The starting design was a 118-residue nanobody modelled against a glutaredoxin domain-containing protein from Finegoldia, which it met with all three CDRs and part of its framework.

Target sequence: MKLKLYMSEKCPDCVDAIEILKNAGIDYEEINITDSMKNLKEFFTYRDNRKEFESIVKDNKVGVPMITDGKKIVFFEKLEDLRVFDED

Starting nanobody: EVQLVESGGGLVQPGGSLTLSCAASGFTNNDIVLAWYRQAPGKKRELVAGVNTGGSTGYMDSVKGRFTISRDNAKNSVYLQMNSLRAEDTAVYYCAAMDVGPDLRLYWGQGTLVTVSS

In silico complex, binder last:
């Protein structure tokens, strides 16, 4: 399973997410959206096109930490949130 | 209060040049990603160029080599130098800012119109 975590190291929720994922031994790729404009472009493709972002956009939030397998996305808070990727 | 104020839009002939400016104020931290989006009539808004506090830049493919984004960190201002303008560059250009603080937020300006026409 190829999971990507869109994050910024300055976001406390993202720091917490990274600790949770590493402690659980989850295999994932970190995509830092604030240090790489290439990564920011990738993230904004999700933010601009996915309906899951509607409330985030309304609240003027960026929408990290976000985990995706390329098809589904989740705004990650806890390890149980990864179950969405098992439902296929 | 966060404010983004764009300026520099206008009418320009194909092949011409134009510089857009955006002054960002009201942020509580100094780590701000600044960007330009544009929206042409009947199209969705698209990222044109971005720059982070450290000076890393990114561009959409169709503007690479023609547009240059730059910033003045002391003023939290961002500039878009647009050269070799084409009719397809006609759009409302929006300044956007991402506050890279604990509560990551995205802010938008009011937009400035750029028209490329003979």
């Amino acid at each position: 399973m190829k999971l990507k975590l869109y994050m910024s190291e300055k976001c406390p929720d993202c720091v917490d997410a990274i600790e949770i994922l590493k402690n659980a031994g989850i295999d994932y790729e970190e995509i830092n959206i604030t240090d790489s404009m290439k990564n920011l472009k990738e993230f904004f493709t999700y933010r601009d096109n996915r309906k899951e972002f509607e409330s985030i956009v309304k609240d003027n939030k960026v929408g990290v930490p976000m985990i995706t397998d390329g098809k589904k996305i989740v705004f990650f808070e806890k390890l149980e949130d990864l179950r969405v990727f098992d439902e296929d | 209060e966060v404010q983004l104020v764009e300026s520099g839009g206008g009418l320009v002939q194909p092949g011409g040049s134009l510089t857009l400016s955006c002054a960002a104020s009201g942020f509580t931290n100094n780590d701000i990603v600044l960007a330009w989006y544009r929206q042409a009539p009947g199209k969705k808004r698209e990222l044109v160029a971005g720059v982070n506090t450290g000076g890393s830049t990114g561009y959409m493919d169709s503007v690479k080599g023609r547009f240059t984004i730059s910033r003045d960190n002391a003023k939290n201002s961002v500039y878009l130098q647009m050269n070799s303008l084409r009719a397809e560059d006609t759009a409302v250009y929006y300044c956007a800012a991402m506050d890279v603080g604990p509560d990551l937020r995205l802010y938008w300006g009011q937009g400035t119109l750029v028209t490329v026409s003979s």

Residues are numbered sequentially along each chain, without an antibody scheme. CDR3 lay across the target's Lys10 to Pro12 and Asp59 to Val62 stretches. CDR1 reached target Lys10 and Met37, CDR2 met Thr34, Met37 and Lys41, and the binder's framework residues Tyr37 and Leu47 rested against target Phe44. All structures, and every verdict on how a mutation affected binding, came from computation rather than measurement.

Round 1 made the CDR1 mutation p.Asp31Ser, and predicted binding was essentially unchanged. Serine still touched target Lys10 but gave up aspartate's salt bridge to it, suggesting that this charge pair contributed little. The starting design remained the running best.

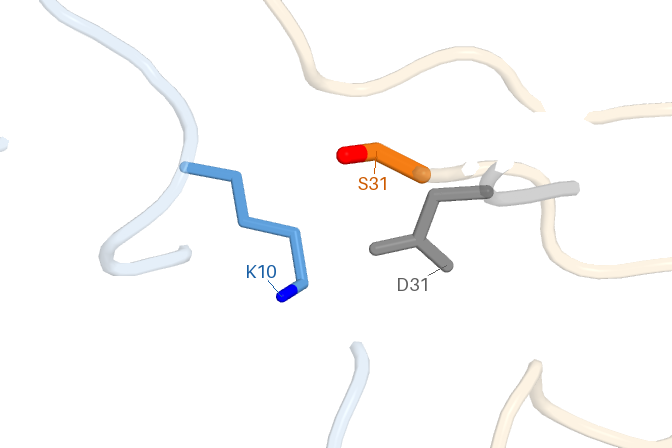
The mutation p.Asp31Ser beside target Lys10, with the old side chain gray, the new one orange and target residues blue. Here and below, any dashes link polar atoms that lie close in one sampled model; the text counts only contacts that most of the models share.

In round 2, p.Met98Arg in CDR3 made predicted affinity far lower. Methionine had nestled against target Leu40 and Val62, whereas the variant could not be placed reliably. That hydrophobic patch probably could not accommodate a charge.

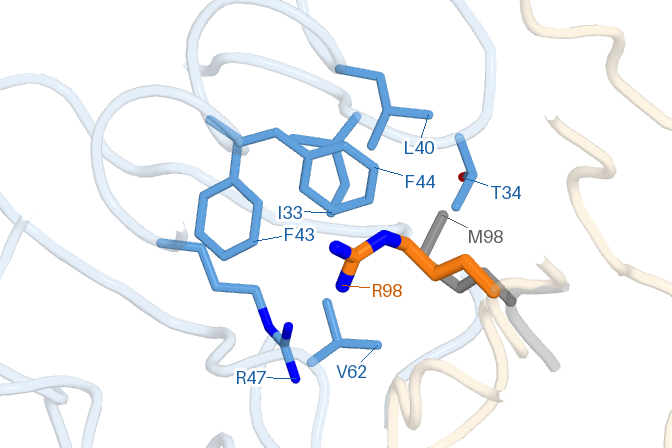
The p.Met98Arg variant laid onto the earlier pose, near target Leu40, Phe44 and Val62.

Predicted binding stayed about the same with p.Arg105His in round 3, and arginine was retained. Both CDR3 residues leaned on target Asn60, and a hydrogen bond to the target backbone moved from Asp59 to Asn60, apparently an even exchange.

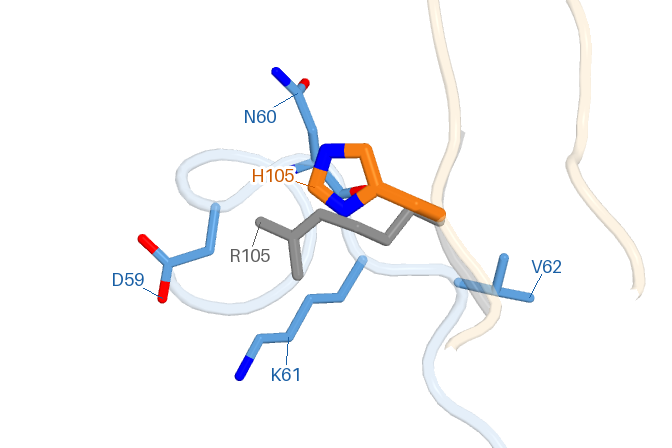
The site of p.Arg105His, with target Asp59 and Asn60.

Round 4 placed p.Gly58Arg in CDR2, and the modelled interface deteriorated sharply. Glycine had only grazed target Met37, and the variant had no dependable pose. A long cationic side chain may have been repelled by the target's nearby Lys38 and Lys41.

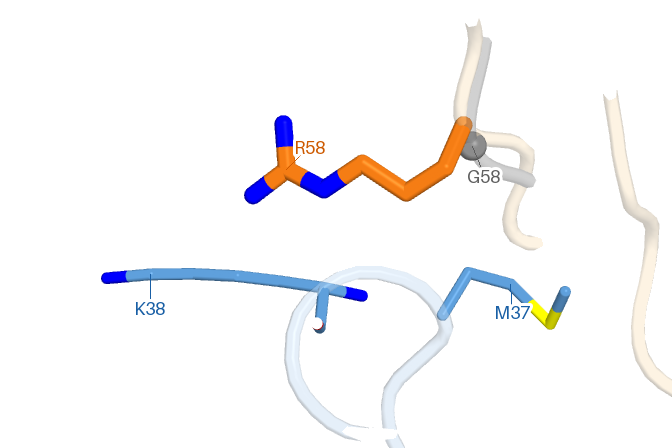
Target Met37 and Lys38 beside p.Gly58Arg.

Round 5 tried p.Leu104Met in CDR3, and predicted affinity was higher. Leucine had contacted target Cys11 and Val62. Methionine kept both, reached Ser8 and Val64, and added a backbone-to-backbone hydrogen bond with Val62. Its longer, flexible chain plausibly fitted deeper and let the backbones pair. This became the running best.

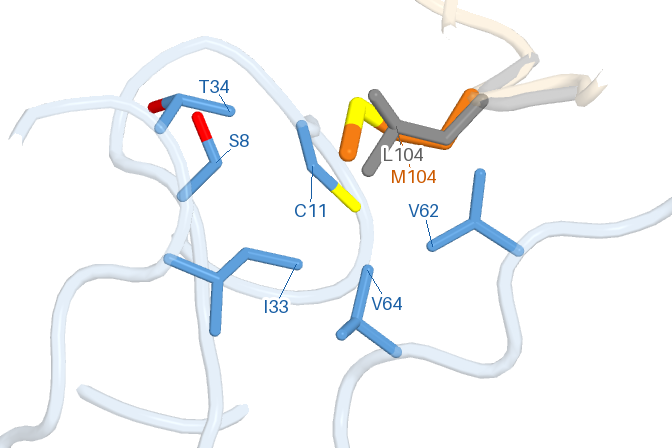
The mutation p.Leu104Met among target Ser8, Cys11, Val62 and Val64.

With p.Gly50Phe in round 6, predicted binding hardly changed. Where glycine had scarcely met target Met37, the new CDR2 ring touched Ser36, Met37 and Leu40. However, binder Tyr37 lost its hydrogen bond to target Asp48, so gains and losses may have cancelled. Glycine stayed.

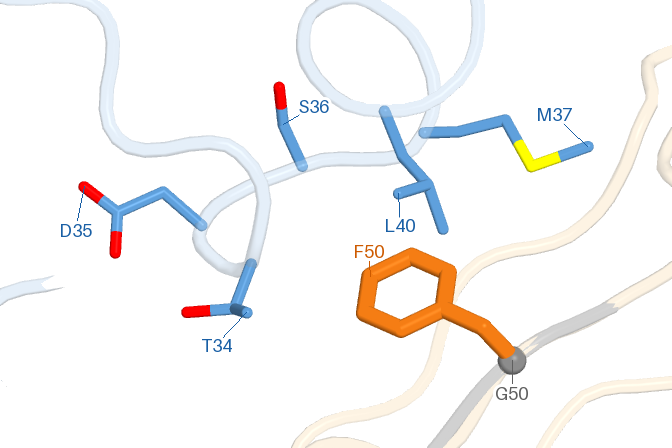
The mutation p.Gly50Phe near target Ser36, Met37 and Leu40, with the old binder laid onto the new pose.

Round 7 introduced p.Gly58Asp, and the modelled interface improved. In place of glycine's glancing contact, aspartate lay against target Met37 and Lys41. Together with the arginine result, this suggested that the lysine-bearing helix preferred a negative neighbour. Asp58 joined Met104 in the running best.

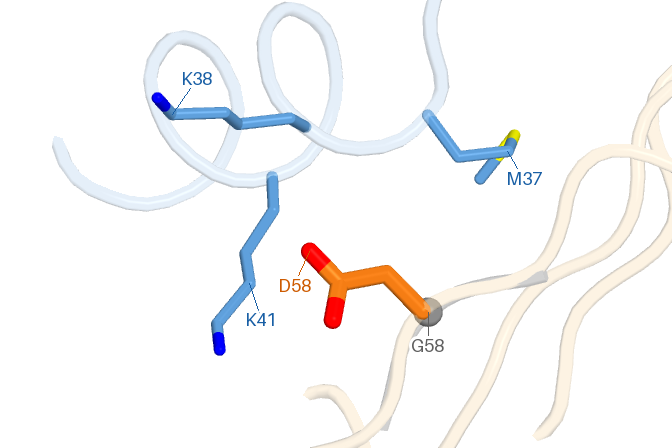
Target Met37, Lys38 and Lys41 around p.Gly58Asp.

Round 8 repeated p.Gly50Phe on this new background, and predicted binding was again about unchanged. The ring now reached target Met37, Leu40, Lys41 and Phe44, but binder Val33 left target Met37 and binder Asn52 lost its bond to target Thr34. Added bulk seemed merely to redistribute contacts, and it was not kept.

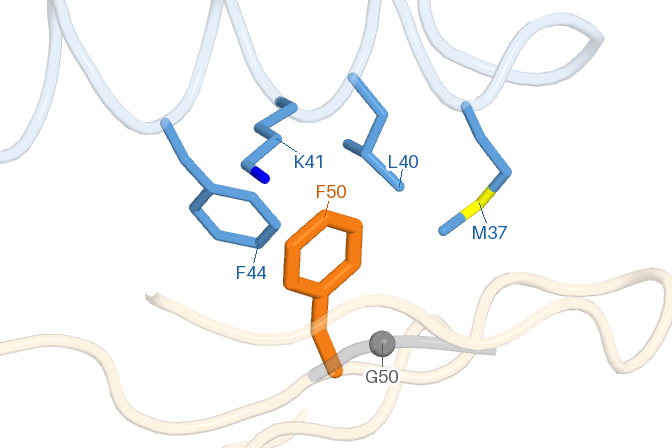
The mutation p.Gly50Phe facing target Met37, Leu40, Lys41 and Phe44.

In round 9, the CDR3 mutation p.Leu106Gln greatly reduced predicted binding. Glutamine preserved leucine's backbone bond with target Asn60 and added a hydrogen bond to Arg47, while binder Tyr37 lost hold of target Asp48. Leucine had touched target Phe44 in the starting model, so its hydrophobic character may have mattered more than an extra polar bond.

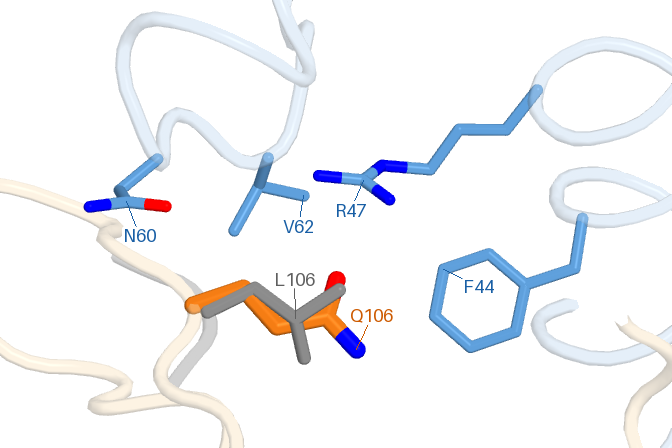
The site of p.Leu106Gln, with target Phe44, Arg47 and Asn60.

Round 10 combined p.Thr57Ile/p.Gly101Ser/p.Met104Leu, and predicted affinity was lower. Binder positions 57 and 101 only brushed the target, before and after. Leucine at 104 kept the backbone bond with target Val62 but no longer reached Ser8 or Val64. That loss was the likeliest cause given round 5, although this combination did not isolate it.

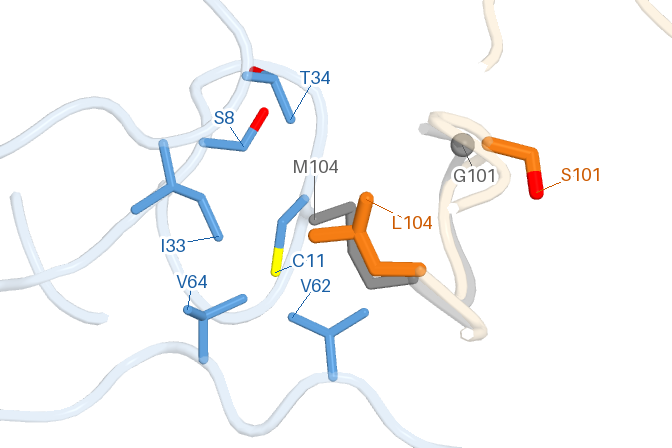
The mutations p.Met104Leu/p.Gly101Ser with target Ser8, Cys11, Val62 and Val64.

The modelled interface deteriorated greatly with p.Leu106Ser in round 11. Serine retained the backbone bond to target Asn60 and added hydrogen bonds to Arg47 and the Lys61 backbone, while binder Asn52 lost its bond to target Thr34. Again, new polar bonds did not appear to replace leucine's nonpolar bulk.

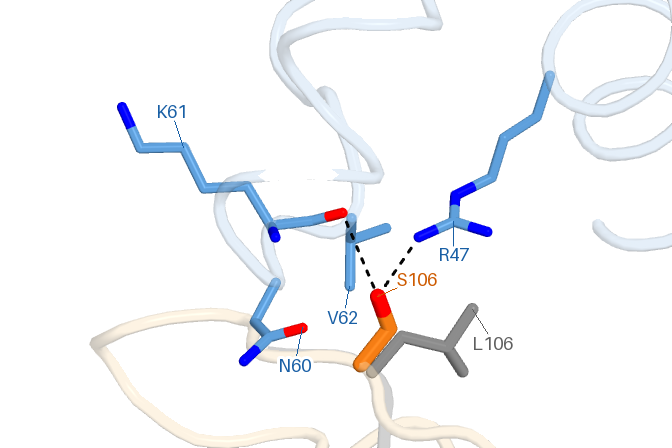
Target Arg47, Asn60 and Lys61 around p.Leu106Ser.

Round 12 tested p.Leu106Ala, and predicted affinity was much lower. The backbone bond to target Asn60 survived, but binder Leu47 and Asn52 lost their contacts with target Phe44 and Thr34, respectively. Since alanine adds no polar group, the missing leucine side chain itself was the probable problem.

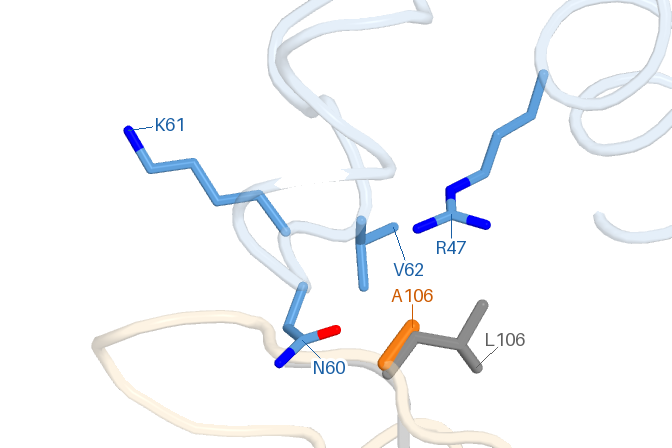
The mutation p.Leu106Ala near target Arg47, Asn60 and Val62.

In round 13, p.Asp58Gly/p.Pro102Glu/p.Arg105Lys reduced predicted binding. Glycine surrendered the packing against target Met37 and Lys41, glutamate hardly reached target Pro12 where proline had rested, and lysine lacked arginine's bond to the target Asp59 backbone. Undoing round 7 probably contributed, but the three effects could not be separated.

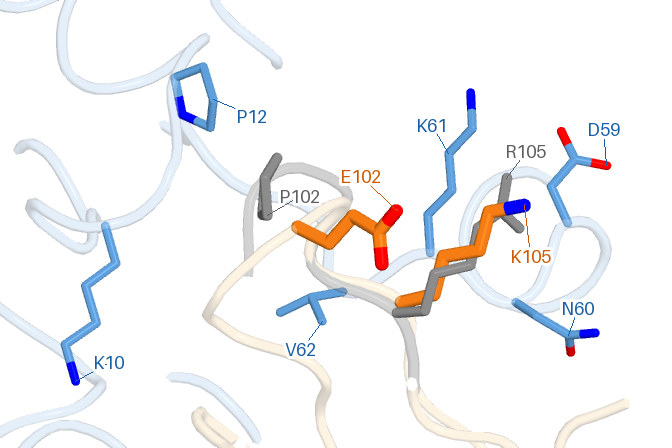
The mutations p.Arg105Lys/p.Pro102Glu with target Pro12, Asp59 and Asn60.

Round 14 made p.Asn52Asp in CDR2, and the modelled interface deteriorated. Contact with target Met37 persisted, but the hydrogen bond to the Thr34 backbone disappeared, as expected when an amide donor becomes a carboxylate. Round 8 had lost that bond without a net penalty, so placing a charge near backbone carbonyls may also have mattered.

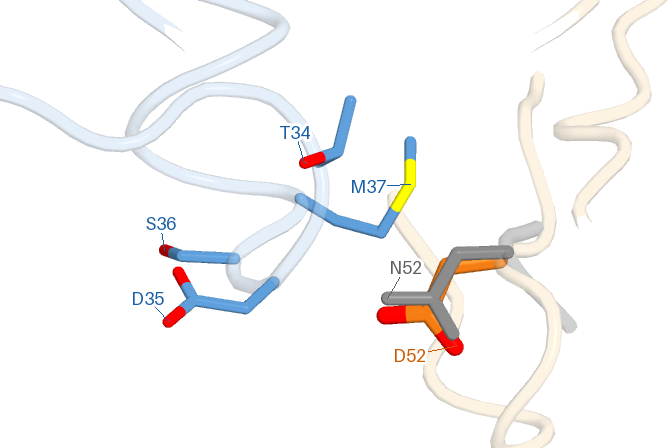
Target Thr34, Asp35, Ser36 and Met37 alongside p.Asn52Asp.

Predicted binding was roughly unchanged by p.Asp58Glu in round 15. Glutamate kept the contacts with target Met37 and Lys41, touched Lys38 and formed a salt bridge with Lys41, while binder Asn52 lost its bond to target Thr34. Either acid seemed to suit the site, and aspartate stayed.

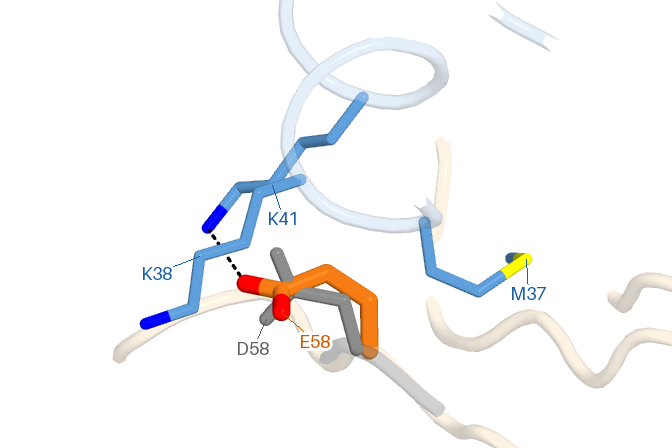
The mutation p.Asp58Glu beside target Met37, Lys38 and Lys41.

Round 16 combined p.Thr53Arg/p.Thr57Ile/p.Met98Val, and predicted affinity was higher. Binder position 53 had no stable target contact with either residue, and position 57 still only skimmed target Met37. Valine at 98 kept methionine's contact with target Val62 but lost Leu40. These contacts did not explain the gain, and no single mutation could be credited. All three entered the running best.

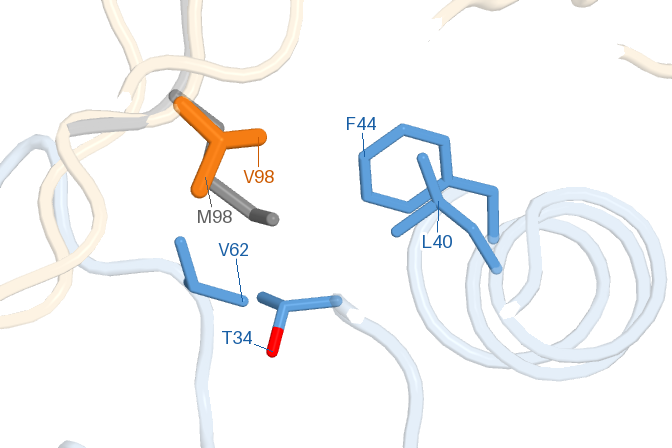
The site of p.Met98Val, with target Leu40, Phe44 and Val62.

With p.Leu106Tyr in round 17, predicted binding was strongly reduced. Leucine in the running best lay against target Phe44 and Arg47 and shared a backbone bond with Asn60. Tyrosine kept all three and added Val62, though binder Asn52 lost a bond to the target Asp35 backbone. The contacts hardly accounted for so large a drop, but the bigger, rigid ring may have fitted poorly.

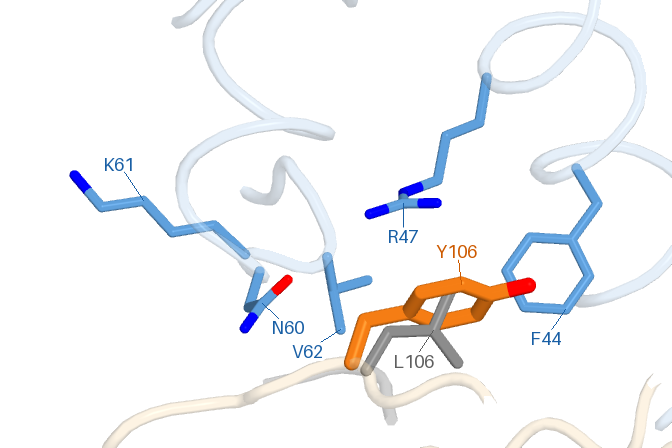
Target Phe44, Arg47, Asn60 and Val62 around p.Leu106Tyr.

Round 18 introduced p.Asn52His/p.Ser56Phe/p.Tyr59Trp, and the modelled interface deteriorated severely. Histidine lost the hydrogen bonds to the target backbone at Thr34 and Asp35, phenylalanine lost serine's bond to the Met37 backbone, and tryptophan merely touched target Lys41 where the tyrosine backbone had bonded to it. Framework contacts with target Phe44 and Asp48 also suffered. Together, the larger side chains probably disrupted CDR2's close polar fit.

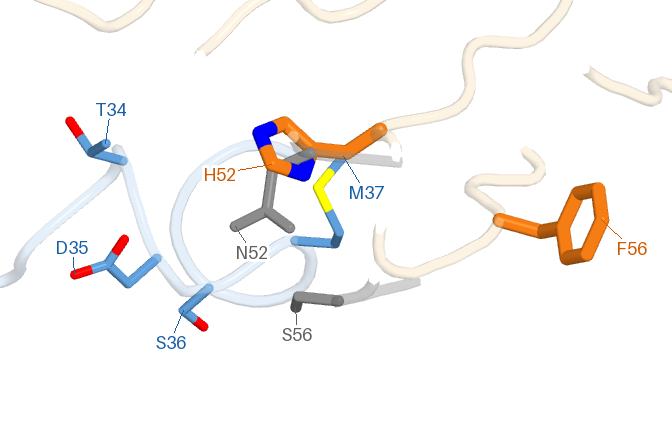
The mutations p.Asn52His/p.Ser56Phe beside target Thr34, Asp35 and Met37.

The best design overall came from round 16 and carried p.Thr53Arg/p.Thr57Ile/p.Gly58Asp/p.Met98Val/p.Leu104Met. Its interface was modelled with confidence, and its predicted affinity was far higher than at the start.

Final nanobody: EVQLVESGGGLVQPGGSLTLSCAASGFTNNDIVLAWYRQAPGKKRELVAGVNRGGSIDYMDSVKGRFTISRDNAKNSVYLQMNSLRAEDTAVYYCAAVDVGPDMRLYWGQGTLVTVSS

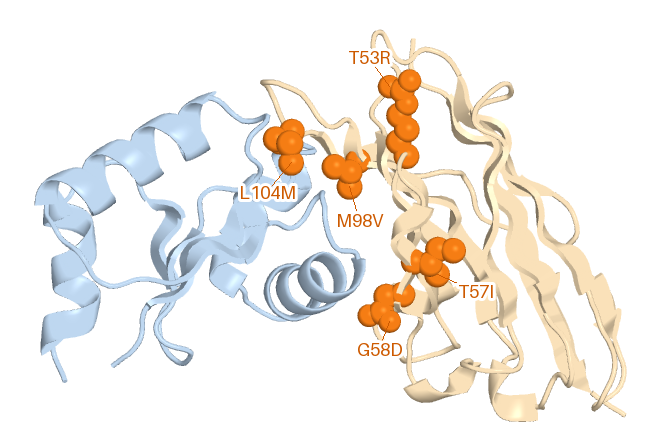
The final complex, with the target pale blue, the binder pale orange and the side chains that differ from the start as orange spheres.

Against this target, the predictions favoured a CDR3 with well-fitted hydrophobic side chains and backbone bonds to target Asn60 and Val62. Methionine at binder position 104 reached further than leucine, and leucine at 106, beside target Phe44 and Arg47, far outperformed every replacement tried. Position 98 accommodated nonpolar methionine or valine. In CDR2, they favoured an acid at 58 facing target Lys38 and Lys41, and asparagine at 52 bonding to the target backbone. Binder Ser56, Tyr59, Tyr37 and Leu47 supplied further contacts, though none was tested alone.

The predictions argued against arginine at binder position 58 or 98, aspartate at 52, small, polar or aromatic replacements at 106, and enlarging 52, 56 and 59 together. Serine at 31, phenylalanine at 50 and histidine at 105 were tolerated without benefit. Throughout, matching local shape and charge appeared to matter more than simply adding contacts.